# Side-chain swaps in a nanobody against an anti-sigma factor antagonist

The target is an anti-sigma factor antagonist from Pseudonocardiaceae.

Target sequence: MTAADVVVHAQGSTIEIRLSGEIDLSNSDAVREKIFASISNHLVAVTLDLSEVSYIDSAGLRVLFALTERLRLLQTKCTMIAPPGSPTRRVLEMTGMNSVAELKP

Starting nanobody, numbered sequentially along the chain: EVQLVESGGGLVQPGGSLTLSCAASGFTVSDYIIAWYRQAPGKKRELVAFIDDDGFTRYMDSVKGRFTISRDNAKNSVYLQMNSLRAEDTAVYYCAALDLDRDPFSWGQGTLVTVSS

Structure prediction before any mutation:
């Protein structure tokens, strides 16, 4: 199974979730479960830090889009950190993630 | 050798329908994310919809409910069915094959859709 880490840091009504490693079909369900377990209906903002993600495929993208839909329904702000020029940043922009989340460097 | 060719554009009245085709050669469409983009005069190119290698589809809010993307693996083609067309849908439509490791590796030349009475 492809290796990925999910680290959650909560601070009041906001959380930061850091993903690292590779996210693909073999682990995307486990990654989704860890992320969604940290989401409560009292959060005002979630920041997803993708700066250490080295690979993401279509299965991983579906997890990210599912997160944005969950947060939209909860009226929770979604911010994603992805370095400019990185493969992850390009994939997010090409697939329209910037229309449903705020992309930051 | 790797090509995407768009077709099916034309002049249509508001409320009308049109089907765009994206035919691929040199690669298998079901191995990639295939996306439709459009560029209206004076605007930057924008994503319309995509279909991934598992058949999952996503639409931008401006076209959701009116446009449908589909894939025919036997014809190595992707289609964009456009219904309830509006003047703001007027644009040159491009298809692209996305490689998740890099920029789009293939673009078509585009097909013009004009929605006008």
């Amino acid at each position: 199974m492809t290796a990925a880490d999910v680290v959650v840091h909560a601070q009041g009504s906001t959380i930061e979730i850091r993903l690292s490693g590779e996210i693909d079909l073999s682990n995307s369900d486990a990654v989704r479960e860890k992320i969604f377990a940290s989401i409560s209906n009292h959060l005002v903002a979630v920041t997803l830090d993708l700066s250490e993600v080295s690979y993401i495929d279509s299965a991983g993208l579906r997890v990210l889009f599912a997160l944005t839909e969950r947060l939209r329904l909860l009226q929770t702000k979604c911010t994603m950190i992805a370095p400019p020029g990185s493969p992850t940043r390009r994939v997010l922009e090409m697939t329209g993630m910037n229309s449903v989340a705020e992309l930051k460097p | 050798e790797v090509q995407l060719v768009e077709s099916g554009g034309g002049l249509v009245q508001p409320g009308g329908s049109l089907t765009l085709s994206c035919a691929a050669s040199g690669f298998t469409v079901s191995d990639y994310i295939i996306a439709w983009y459009r560029q209206a005069p004076g605007k930057k190119r924008e994503l319309v919809a995509f279909i991934d290698d598992d058949g999952f589809t996503r639409y931008m809010d401006s076209v959701k409910g009116r446009f449908t993307i589909s894939r025919d693996n036997a014809k190595n083609s992707v289609y964009l069915q456009m219904n309830s067309l509006r003047a703001e849908d007027t644009a040159v439509y491009y298809c692209a094959a996305l490689d998740l490791d890099r920029d789009p590796f293939s673009w078509g030349q585009g097909t013009l859709v004009t929605v006008s009475s």

All structures and binding effects described here are predicted by computation, not measured.

## 1. R58T

R58T is predicted to be very damaging. The binder's Arg58, in CDR2, lies against target Phe65, whereas the threonine variant cannot be placed reliably on the target. Threonine may be too short to replace arginine's long stem against the ring. The starting design remains the incumbent.

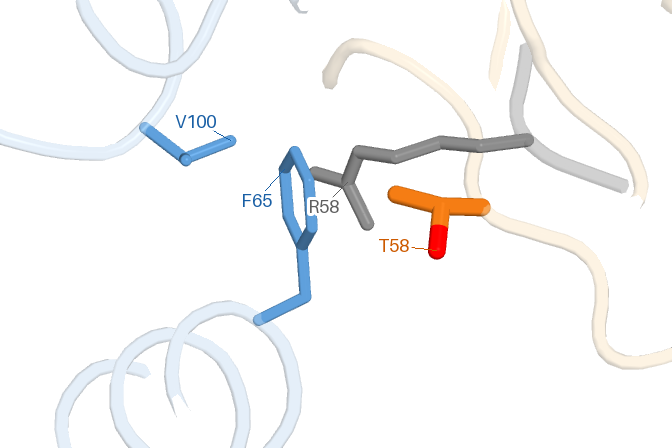
R58T beside target Phe65 and Val100, with the old side chain gray, the new one orange and target residues blue. The close-ups each come from a single predicted structure, whose polar contacts are dashed; the text counts only contacts that most of the models share.

## 2. D54W

D54W leaves predicted binding essentially unchanged and is not kept. Binder Asp54 in CDR2 forms a salt bridge with target Arg62, while tryptophan rests against that arginine and target Leu25. The added packing may offset the lost charge pair.

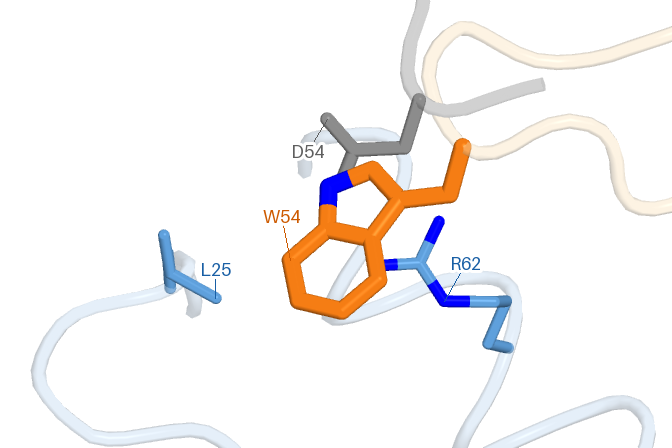
D54W with target Leu25 and Arg62.

## 3. F50L

The F50L variant is expected to be a weaker binder and is dropped. Binder Phe50 in CDR2 touches target Phe65 and Thr95, but leucine reaches only Thr95. The smaller side chain probably covers this surface less fully.

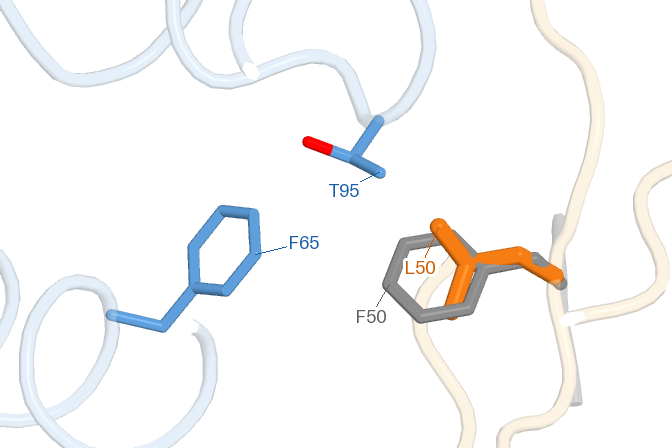
F50L with target Phe65 and Thr95.

## 4. F50Y + R58M

With F50Y + R58M, predicted binding is greatly reduced. Both original CDR2 residues meet target Phe65, and no dependable complex emerges once they are replaced. The added hydroxyl, the lost charge or both could be responsible.

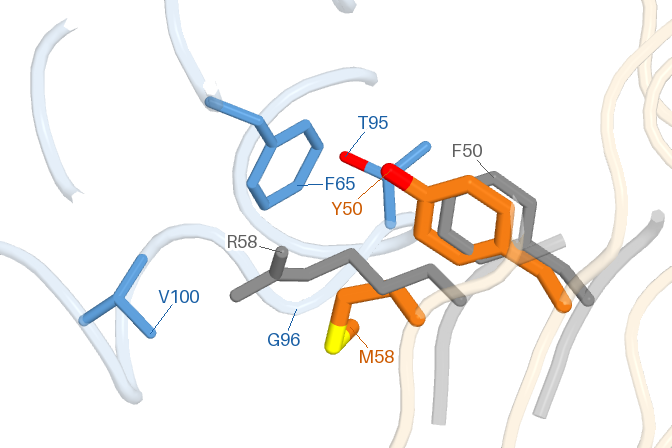
F50Y + R58M near target Phe65, Thr95, Gly96 and Val100.

## 5. R58W

R58W is predicted to be severely harmful. Tryptophan could in principle stack on target Phe65 in place of the binder's arginine, yet the variant finds no convincing binding position. Bulk alone seems a poor substitute for a long, flexible, charged side chain.

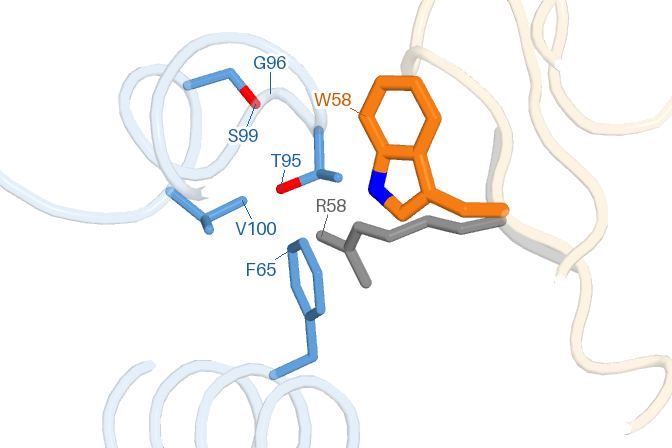
R58W laid onto the earlier design's pose, near target Phe65, Thr95 and Val100.

## 6. R58I + L98F

R58I + L98F is expected to give a far weaker binder, so the incumbent stands. Besides altering the contact with target Phe65, it enlarges binder Leu98, which lies in CDR3 against target Met94. The new complex is too uncertain to interpret. Earlier variants cast suspicion on R58I, but the effect of L98F is not isolated.

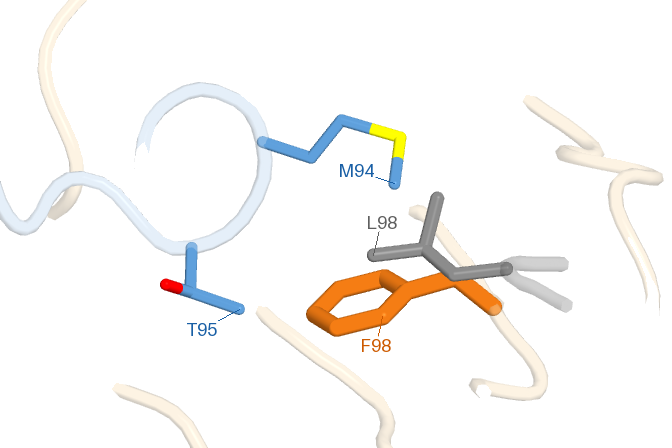
L98F with target Met94 and Thr95.

## 7. P104M

P104M is predicted to be tolerated, without benefit, and is not kept. Binder Pro104 in CDR3 touches target Met94, whereas the new methionine has no lasting partner. Binder Leu98 also loses Met94, but binder Asp101, Asp103 and Phe105 gain contacts with target Tyr55, Pro87 and Arg90, respectively. These changes may cancel out.

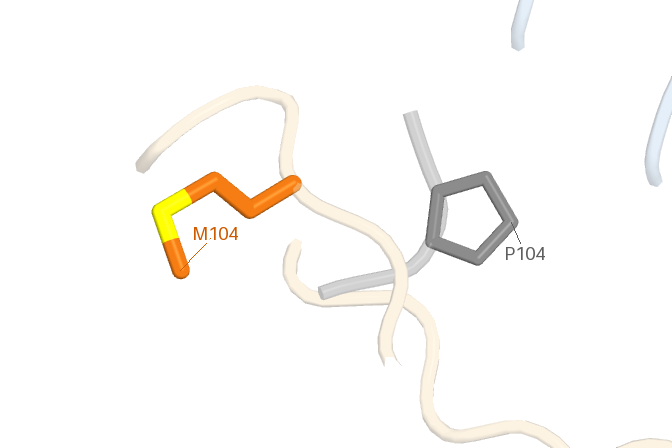
P104M with the old binder laid onto the new pose and no target residue close enough to draw.

## 8. P104N

Predicted binding is reduced by P104N. Asparagine likewise gives up proline's contact with target Met94, although binder Phe105 moves against that residue and binder Asp101 hydrogen-bonds to target Tyr55. The contacts do not clearly explain why it fares worse than methionine.

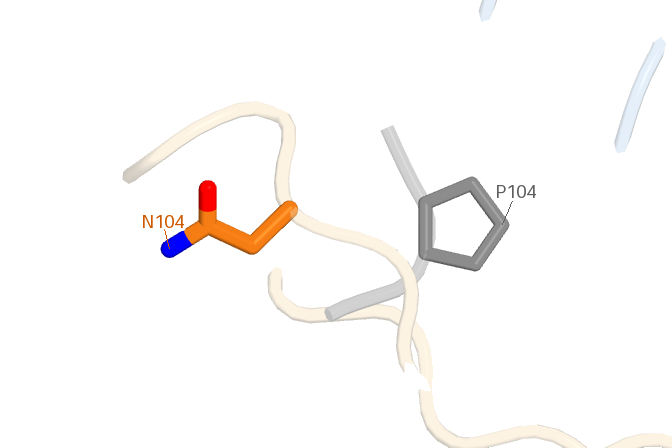
P104N with the old binder laid onto the new pose and no target residue in drawing range.

## 9. F56W

F56W is predicted to be helpful, and this variant becomes the incumbent. Binder Phe56 in CDR2 lies along target Arg62. Tryptophan keeps that contact and extends to target Phe65. Its larger ring system plausibly suits a site where a positive charge and an aromatic ring sit side by side.

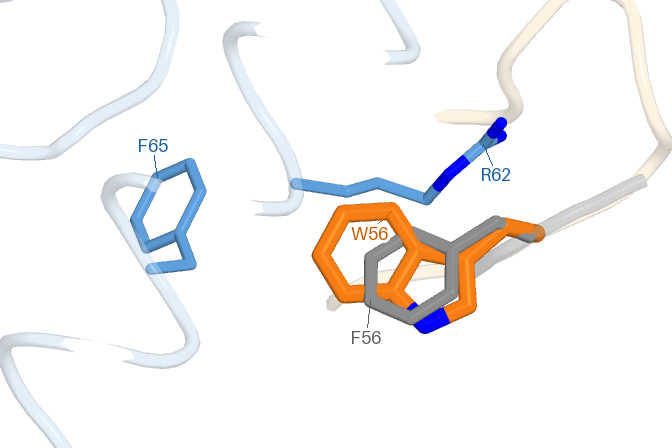
F56W with target Arg62 and Phe65.

## 10. R102S

R102S has no appreciable effect on predicted binding and is set aside. Binder Arg102 in CDR3 only grazes target Arg90, while the serine variant makes a backbone hydrogen bond with it. Gaining that bond and removing a neighboring like charge look favorable, yet bring no net advantage.

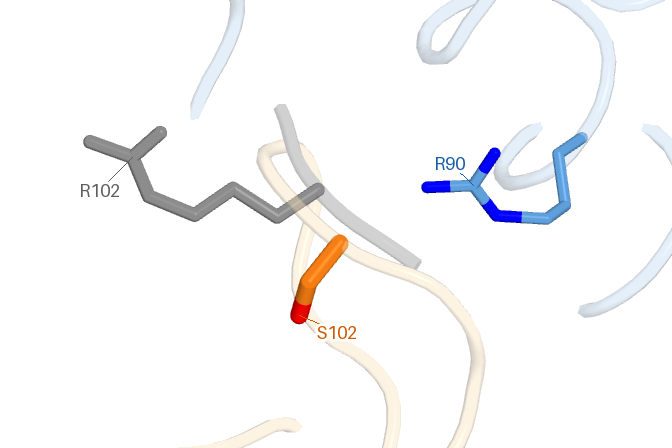
R102S with target Arg90.

## 11. D53S + R102L

The D53S + R102L variant is expected to be a weaker binder. Binder Asp53 in CDR2 hydrogen-bonds to target Ser58, which the new serine scarcely reaches. In CDR3, Leu102 loses the arginine's faint contact with target Arg90. The missing bond or an exposed hydrophobic leucine might matter, but neither swap is tested alone.

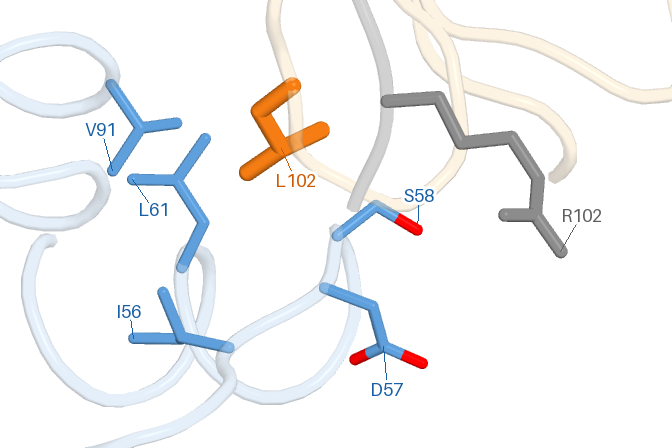
R102L with the old binder laid onto the new pose, showing target Ile56, Asp57, Ser58, Leu61 and Val91.

## 12. D53P + D101R

Predicted binding is improved by D53P + D101R, and both swaps join F56W in the incumbent. Binder Pro53 gives up the hydrogen bond to target Ser58, so that bond appears dispensable. In CDR3, Arg101 lies against target Tyr55, as the aspartate did. Arginine may suit the aromatic ring and nearby acidic residues better, and proline may stiffen CDR2, but the credit cannot be divided.

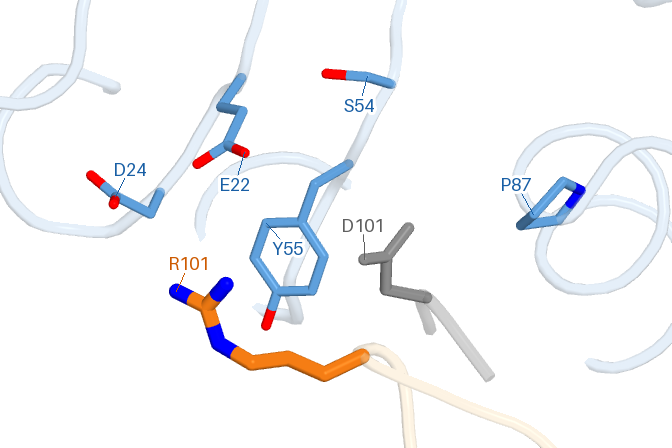
D101R with target Tyr55, Glu22 and Asp24.

## 13. R58Y

R58Y is predicted to be highly damaging. Tyrosine preserves the contact with target Phe65, while binder Phe50 regains that ring and framework Leu47 reaches target Gly96. Binder Ile33 in CDR1 loses target Ser58. These shifts do not account for so large a decline, which suggests that arginine supplies something beyond packing.

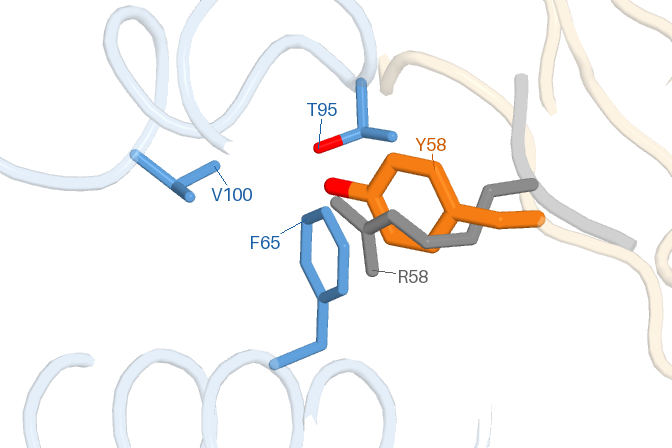
R58Y with target Phe65, Thr95 and Val100.

## 14. P104R

P104R is expected to give a stronger binder and is carried forward. By this stage binder Pro104 has no persistent target contact, and arginine makes none either. Neighboring Asp103, however, now rests against target Pro87. The benefit may be indirect, through loop shape or charge, since P104M gains the same contact in the starting design without improving it.

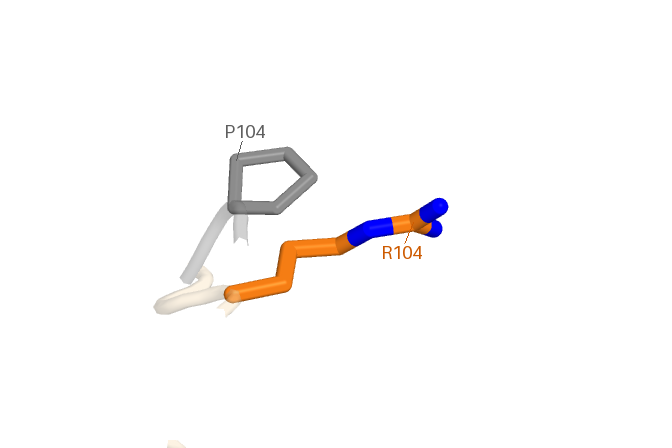
P104R, with no target residue near enough to show.

## 15. W56Q + F105Q

Together, W56Q + F105Q are predicted to be harmless, and the incumbent stays. Binder Gln56 retains target Arg62 but loses Phe65, while Gln105 in CDR3 retains target Met94 but loses Arg90. Binder Phe50 and Asp103 take up packing against Phe65 and Arg90, respectively, which may compensate. Binder Tyr37 also stops packing against Met94, and binder Asp52 loses its hydrogen bond to target Ser58.

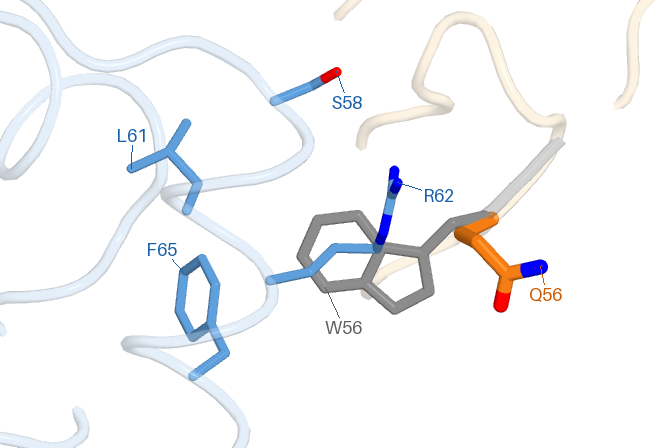
W56Q with target Ser58, Leu61, Arg62 and Phe65.

## 16. D52S + R101Y

Predicted binding is about unchanged with D52S + R101Y, which is not adopted. Binder Asp52 in CDR2 hydrogen-bonds to target Ser58 and pairs with target Arg62, whereas serine merely brushes Ser58. Binder Tyr101 keeps the arginine's contact with target Tyr55, and binder Trp56 gains target Leu61. Either the lost polar contacts contribute little or the packing makes up for them.

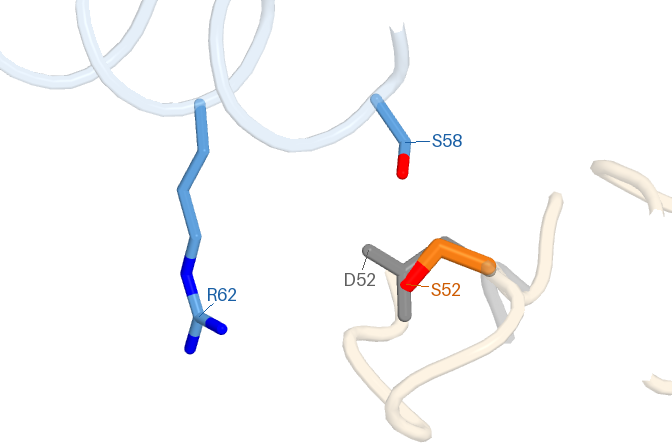
D52S with target Ser58 and Arg62.

## 17. P53G

P53G is predicted to be tolerated but does not displace the incumbent. Glycine loses proline's marginal contact with target Ser58. Binder Asp52 and Asp54 no longer form salt bridges with target Arg62, while binder Trp56 reaches target Leu61. Neither proline's rigidity nor these bridges appear essential.

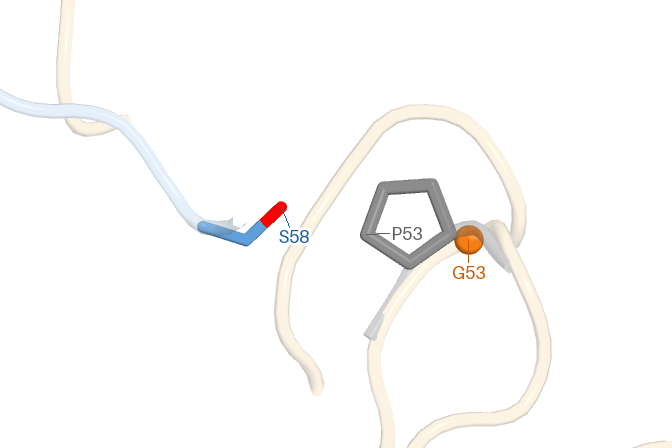
P53G with target Ser58.

## 18. L100I

L100I leaves predicted binding much the same and is not kept. Binder Leu100 in CDR3 sits against target Asp57 and Val91. Isoleucine holds both and adds target Tyr55, so the site seems to accept either shape of aliphatic side chain.

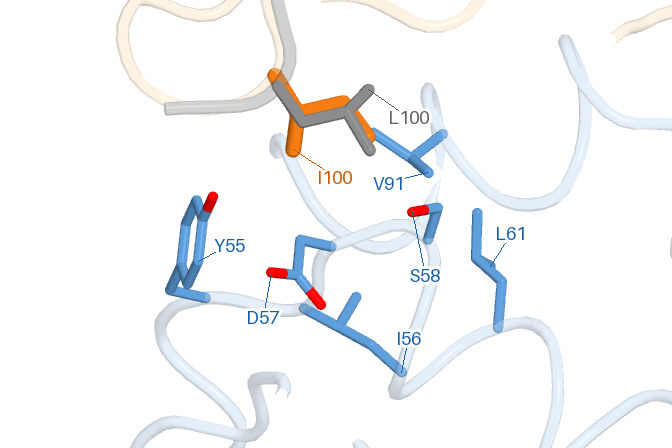
L100I with target Tyr55, Asp57 and Val91.

## The best design and what the predictions favor

The final incumbent carries D53P + F56W + D101R + P104R and is expected to be a much stronger binder than the starting nanobody, with a confidently modelled interface.

Final sequence: EVQLVESGGGLVQPGGSLTLSCAASGFTVSDYIIAWYRQAPGKKRELVAFIDPDGWTRYMDSVKGRFTISRDNAKNSVYLQMNSLRAEDTAVYYCAALDLRRDRFSWGQGTLVTVSS

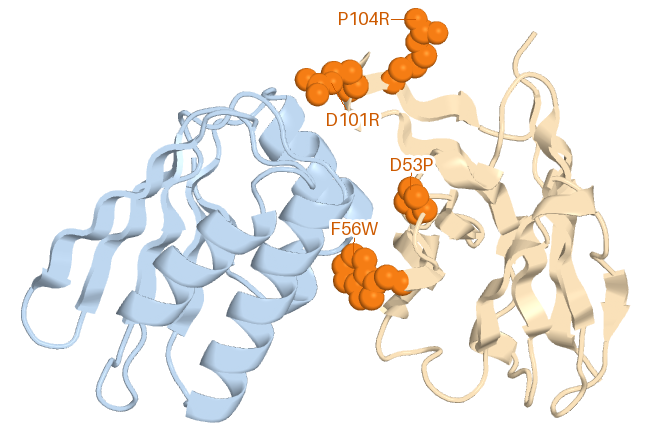
The final complex, with the target pale blue, the binder pale orange and side chains that differ from the start as orange spheres.

Around target Phe65 and Thr95, the predictions most clearly favor keeping binder Arg58 and Phe50. Tryptophan is preferred to phenylalanine at binder position 56, where it spans target Arg62 and Phe65, although glutamine is tolerated alongside F105Q. Binder Asp52 and Asp54 complement target Arg62 but appear replaceable.

In CDR3, the predictions favor an aliphatic residue at position 100 against target Val91, and accept arginine or tyrosine at 101 against target Tyr55. Arginine is favored at binder position 104 despite having no steady partner. Binder Asp103 pairs with target Arg90, while binder Tyr37, Leu47, Phe105 and Trp107 cover target Met94 and Thr95, though none of these is varied alone.

The changes to avoid are leucine at binder position 50, asparagine at 104, the D53S + R102L pair and, above all, replacing Arg58. Every variant lacking that arginine is predicted to bind far more weakly, even when the contact with target Phe65 survives.